Substitutions in a minibinder against IscA

The target was the Fe-S cluster assembly iron-binding protein IscA from Acidaminobacter.

Target sequence: MKLILSEEVLSFAASKGEKALTVDLFTAGNSCIPVSEPHVHFGPPKDPVHKYDVLEQDGLKIYIFKGADAKKGEIRIHVKRFLGMKSLEAEGLNML

Starting binder sequence: SARIYFEFGGLRFYIYENGRVRIEKPYLTLDDVREFKDILLKNRKDWIKYFGNSELYDRLLKKIEEYEKELQ

Predicted structure:
């Protein structure tokens, strides 16, 4: 699996002094069939670290939830702008 | 379920189809509230366009101003 961070993500991380990035799967939905949503944020995960694959790339410590599955072997992270806010968005993840 | 969900700093925002605004604040700071307030004010037209009217914008801004007063 390959992780691609856009230049804008790296600039954004630098502007906030962030040294880590987490790709999480936020599970929500009915009790019978969980629905997973990707969630990307700066900083380490709140859940135990053993739930994540850990790598170092582009000057950042990267945590990727072990349940993450990339459609074409690639996960791409970019900056999303919404109503004056900047946030991180992941592309290329299979939804459960 | 919420019609709109987003996060900013230590704030999680849920806006429901009935127009109710709910904010969860596990790590609320005055700086985060003021930064978000600045974003709302500077981008007022875009926010109103997103909501489709000014009512939801006004409710959200009012809630943020209430939190700012509480933290001062």
């Amino acid at each position: 699996m390959k992780l691609i961070l856009s230049e804008e993500v790296l600039s954004f991380a630098a502007s906030k002094g962030e040294k880590a990035l987490t790709v999480d799967l936020f599970t929500a939905g009915n009790s019978c069939i969980p629905v997973s949503e990707p969630h990307v944020h700066f900083g380490p995960p709140k859940d135990p670290v053993h739930k994540y694959d850990v790598l170092e790339q582009d000057g950042l410590k990267i945590y990727i939830f072990k349940g993450a599955d990339a459609k074409k072997g690639e996960i791409r992270i970019h900056v999303k702008r919404f109503l004056g806010m900047k946030s991180l968005e992941a592309e290329g993840l299979n939804m459960l | 379920s919420a019609r709109i969900y987003f996060e900013f700093g230590g704030l999680r925002f849920y806006i429901y189809e009935n127009g109710r605004v709910r904010i969860e604040k596990p790590y609320l700071t005055l700086d985060d509230v003021r930064e978000f307030k600045d974003i709302l004010l500077k981008n007022r037209k875009d926010w109103i366009k997103y909501f489709g009217n000014s009512e939801l914008y006004d409710r959200l801004l009012k809630k943020i101003e209430e939190y700012e007063k509480e933290l001062q």

None of these binders was made or tested, and all structures and binding effects were computed predictions.

The first step made the binder substitutions F6A and I39L. F6, on the first strand, had rested against target M85, and I39, on the first helix, against target G84 and M85. When the pair was introduced, the predicted complex was weaker. The variant could not be placed reliably on the target. Alanine may have removed hydrophobic cover from the methionine, although leucine's different branching could also have mattered. The starting design was kept.

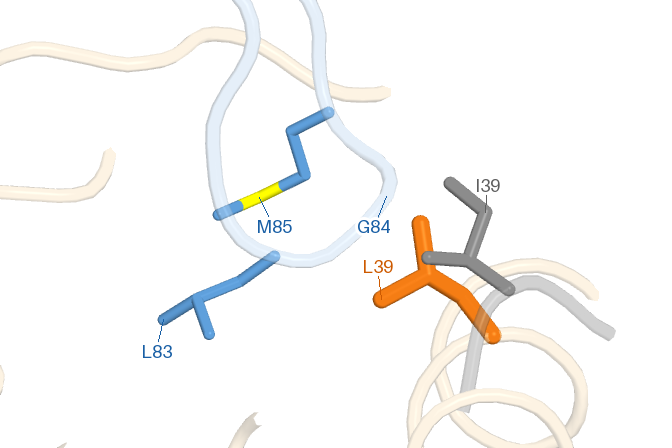
I39L beside target L83, G84 and M85, with the old side chain gray, the new one orange and target residues blue. Each close-up shows one of several predicted models, with close polar atoms joined by dashes; the discussion ignores those that don't recur across predictions.

The second step combined E7P on the first strand with T29R in a loop. E7 had grazed target H39, and T29 had no steady partner. In a word, the prediction was better. The binder shifted, P7 lightly touched target K86 and S87, and R29 formed a salt bridge with target E18 and a hydrogen bond to the backbone of target K16. Binder D32 also gained a salt bridge with that lysine. These complementary charges plausibly helped, though proline's share could not be separated. Both substitutions were carried forward.

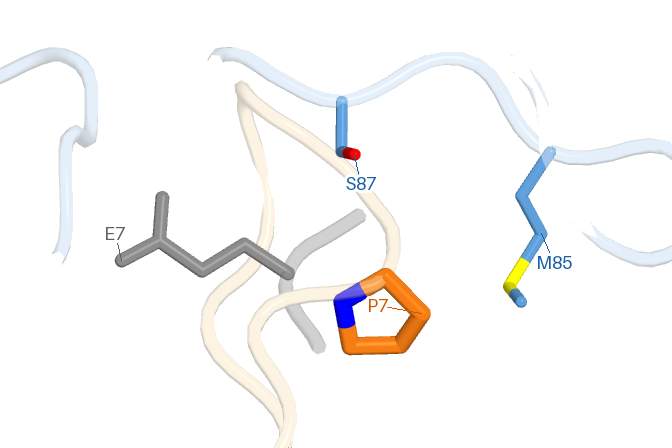
E7P near target M85 and S87, with the old binder laid onto the new pose.

Next came E24Y, R29K and W47V. E24, on the third strand, had brushed target K46, and R29 had held target K16 and E18. W47, on the first helix, had lain against target L83 and M85 and hydrogen-bonded to the leucine's backbone. The variant's predicted grip was far looser than before. No dependable pose emerged, and the variant was dropped. Valine has neither tryptophan's broad surface nor its ring NH donor, a likely cost, but the other substitutions may have contributed.

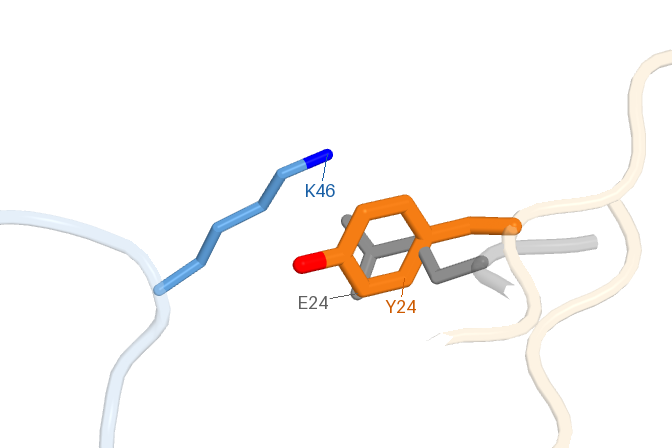
E24Y near target K46, with the variant laid onto the earlier design's pose.

The fourth step tried P7E, Y14F and R20E. P7 had skimmed target K86 and S87, Y14 on the second strand had leaned on target F26, and R20 on the third had no lasting contact. Once these were introduced, the modelled interaction weakened. In a shifted pose, E7 grazed target H39 and V40, binder F14 and Y5 both met target F26, and binder N43 lost target L83. Since the aromatic contact survived, losing proline or adding negative charge seemed the likelier cause. None was kept.

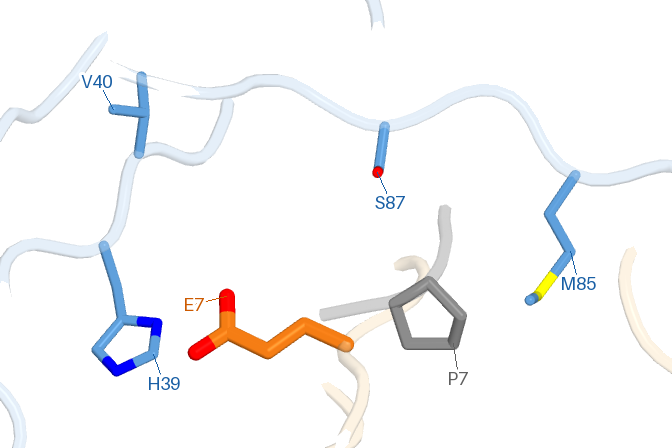
P7E among target H39, V40, M85 and S87.

The fifth step placed F36M, W47L and Y50I on the first helix. F36 had contacted target M85, W47 target L83 and M85, and Y50 target F82 and L83. The variant's computed affinity was far lower than that of the best design so far. Its position on the target was uncertain, and it was discarded. Removing these rings together, along with tryptophan's hydrogen bond, probably left the hydrophobic patch poorly covered, though no single substitution could be blamed.

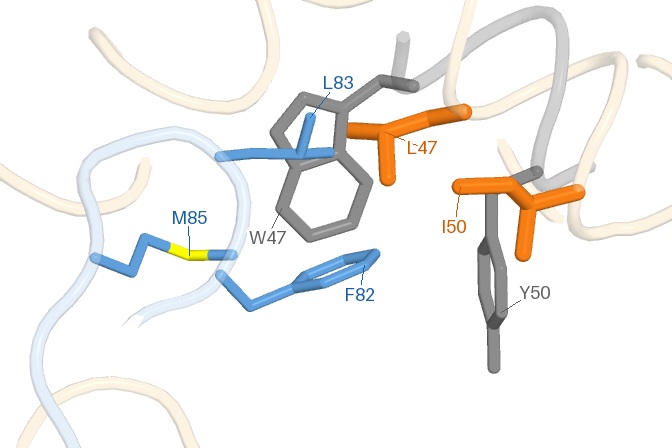
W47L and Y50I beside target F82, L83 and M85.

The sixth step introduced I4L, G10Y and E70M. G10, in the loop after the first strand, had just reached target E18 and F42, while I4 on that strand and E70 on the second helix had no steady contacts. The changes seemed to do essentially nothing to predicted binding. Y10 touched the same residues just as lightly, L4 and M70 found no partners, and binder N43 lost target L83. The new side chains apparently added little useful surface, and were not retained.

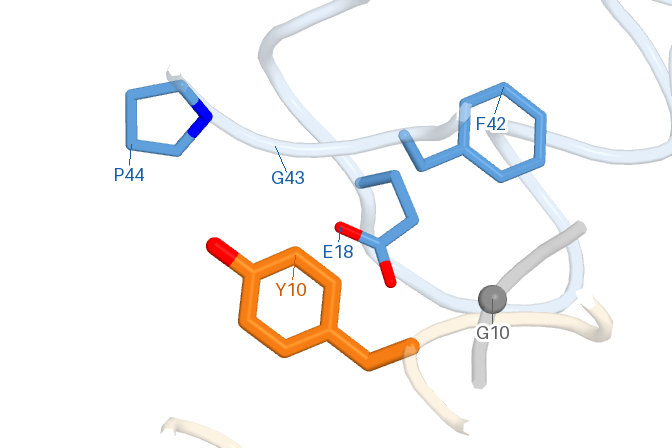
G10Y near target E18, F42, G43 and P44.

F6S and Y50T followed. In the best design so far, F6 only brushed target S87, whereas Y50 sat against target F82 and L83. With these substitutions, the predicted complex was weaker. There was no trustworthy pose to inspect. Small polar threonine was probably a poor match for the target's nonpolar pair, and serine may have deprived the binder's own fold of hydrophobic support. Both were set aside.

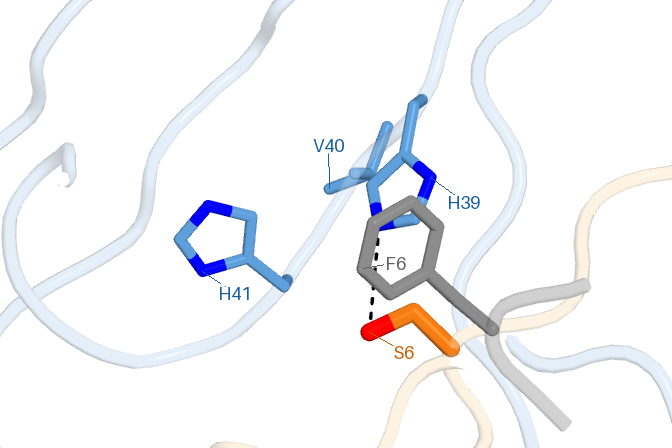
F6S with target H39, V40 and H41.

The eighth step paired the loop substitutions A2M and G10D. A2 had no regular partner, and G10 had grazed target E18 and F42. The one-word verdict on predicted binding was worse. The binding geometry was unresolved, but aspartate near target E18 could have caused repulsion between like charges. An effect of A2M could not be excluded, and neither was kept.

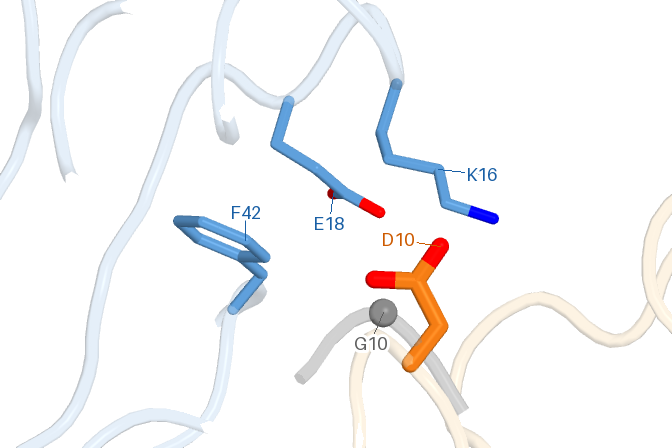
G10D near target K16, E18 and F42, with the variant laid onto the earlier design's pose.

The ninth step made I4W, P7H and Y27I. I4 had no steady contact, P7 had skimmed target K86 and S87, and loop residue Y27 had rested on target P44 and hydrogen-bonded to its backbone. The modelled grip was looser than before. The binder moved, bringing H7 against target H39 and binder R12 against target F26, while W4 stayed unengaged. I27 only grazed target P44 and K46, and binder D32 lost its salt bridge to target K16. The lost polar interactions may have outweighed the new packing. The variant was dropped.

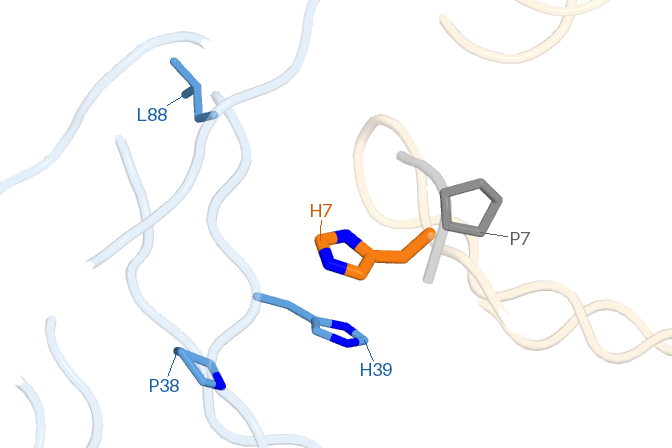
P7H near target P38, H39 and L88, with the old binder laid onto the new pose.

The tenth step joined F8I to Y50L. F8, on the first strand, had pressed against target K16, and Y50 against target F82 and L83. Once both were in place, the predicted interaction weakened sharply. No reliable arrangement was found, and the pair was discarded. Both replacements were hydrophobic, which suggested that size or shape also mattered at one or both positions.

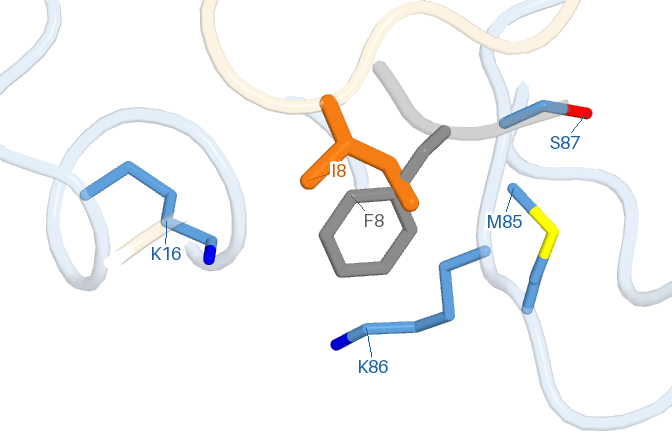
F8I beside target K16, M85, K86 and S87.

Then came F8S and W47L, replacing the phenylalanine that met target K16 and the tryptophan that met target L83 and M85. The expected affinity appeared far lower than that of the best design so far. New contacts could not be assigned with confidence. Each position had now lost its ring in several strongly disfavored variants, hinting that these aromatics were important, though neither had been changed alone. F8 and W47 stayed.

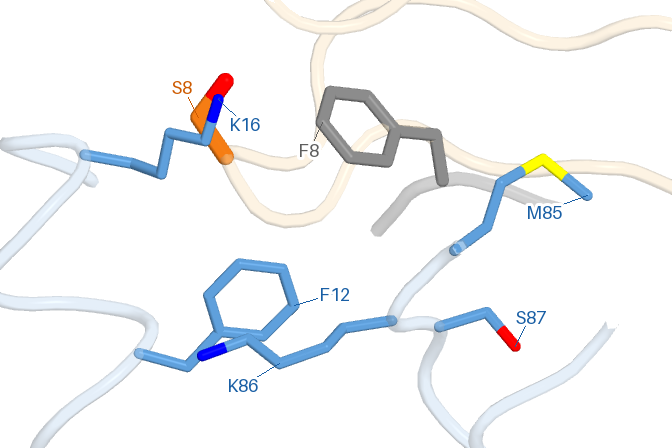
F8S near target F12, K16 and M85, with the variant laid onto the earlier design's pose.

The twelfth step combined G10Y, Y14F and Y50I. G10 had lightly touched target E18 and F42, Y14 had met target F26, and Y50 had met target F82 and L83. The combination seemed to help predicted binding. In a shifted pose, Y10 lay against target K16, F14 and I50 kept their predecessors' partners, and binder E24 settled against target K46. Each substitution had appeared earlier in a neutral or unfavorable set, so its value probably depended on its companions and the resulting pose. All three were carried forward.

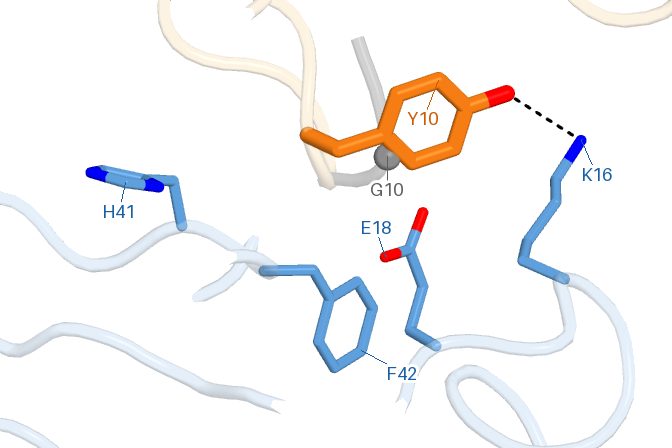
G10Y among target K16, E18, H41 and F42.

The thirteenth step made L11M on the second strand and K25A in a loop. Neither old residue had steadily touched the target. When they were replaced, the predicted complex was tighter. M11 merely grazed target H39 and A25 had no partner, but the binder shifted. Its F6 gained packing with target M85, and its Y10 with target H41. The backbone of binder G9 traded a hydrogen bond with target K86 for one with target H39, while binder R3 and Y5 lost target F26 and H39, respectively. The substituted residues' own contacts did not explain the gain, which may have been indirect. Both were kept.

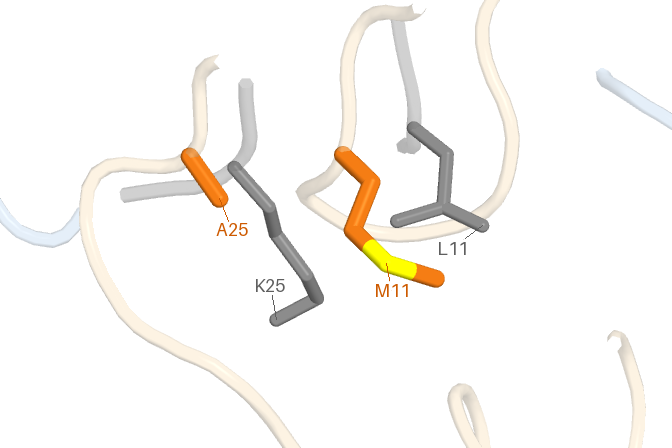
L11M and K25A, with the old binder laid onto the new pose and no target residue close enough to draw.

The fourteenth step introduced P26K, L56V and K62R. Loop residue P26 had rested on target K46, while L56 and K62 on the second helix had no lasting contacts. Summed up in a word, the computed result was better. K26 formed a salt bridge with target D47, and V56 and R62 remained unengaged. Binder Y10 exchanged packing on target P44 for target K46, and binder W47 gained target F82. The new charge pair was the most direct explanation, although it was not isolated. All three were carried forward.

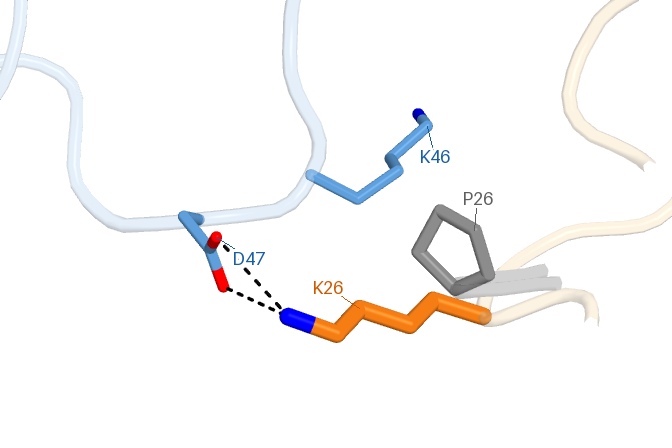
P26K beside target K46 and D47.

The fifteenth step tried P7E, F8Y and Y10G. P7 had brushed target H39, M85 and S87, and F8 by now lay against target M85. Y10 had contacted target H41, G43 and K46 and hydrogen-bonded to the backbone of target P44. The variant's predicted grip was much looser than before. It had no credible pose and was dropped. Glycine could not supply the side-chain contacts that tyrosine had acquired, a likely loss, and the added polarity at positions 7 and 8 may have compounded it.

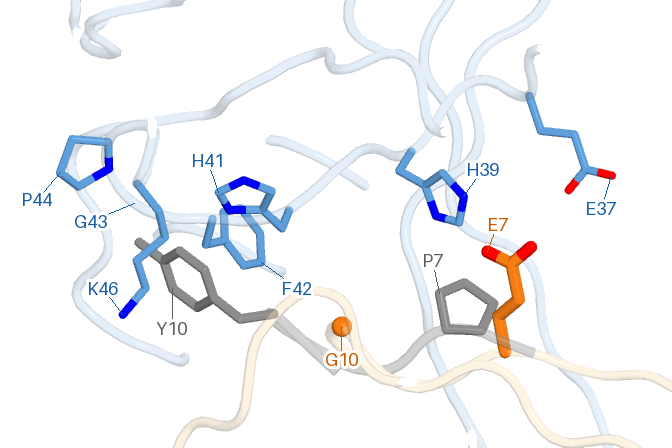
Y10G and P7E near target H39, H41, G43, P44 and K46.

The sixteenth step paired G9N with D32A. The backbone of loop residue G9 had hydrogen-bonded to target H39, and D32 on the first helix had only skimmed target K16. Once these were introduced, the modelled interaction weakened greatly. The binder's placement was too uncertain to interpret. Glycine may have allowed a turn or a close approach that asparagine could not, although removing negative charge near the lysine could also have hurt. Neither was kept.

The best design overall was the one from step fourteen, carrying E7P, G10Y, L11M, Y14F, K25A, P26K, T29R, Y50I, L56V and K62R. It was predicted to bind far better than the starting design, with a confidently modelled interface.

Final binder sequence: SARIYFPFGYMRFFIYENGRVRIEAKYLRLDDVREFKDILLKNRKDWIKIFGNSEVYDRLLRKIEEYEKELQ

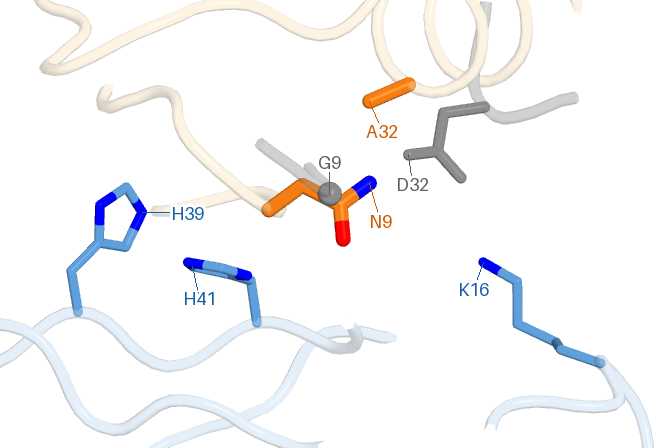
G9N and D32A near target K16, H39 and H41.



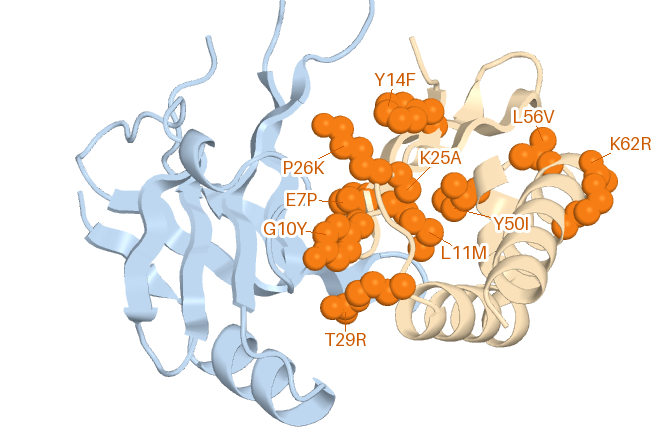
The whole final complex, with the target pale blue, the binder pale orange and side chains that differ from the start as orange spheres.

The predictions favored broad hydrophobic cover for target F82 through M85, supplied by binder F6, F8, F36, I39, W47 and I50, with N43 alongside. Every variant that replaced F8 or W47 fared far worse, whereas position 50 could accept isoleucine. They also favored proline, glycine and tyrosine at binder positions 7, 9 and 10, with the glycine backbone meeting target H39 and the tyrosine lying along target H41, G43, P44 and K46. Target F26 was covered by the rings of binder Y5 and F14 and by binder R12, which also hydrogen-bonded to target H39.

Around these contacts, the predictions favored complementary charges: binder K26 with target D47, binder R29 with target E18, and binder E35 with target K16, which may have offset that lysine's closeness to R29. They disfavored variants that shrank the aromatics at binder positions 6, 8, 27, 36 or 47, put acidic residues at 7 or 10, or replaced G9. Because every step changed several residues, these preferences described combinations more securely than any single side chain.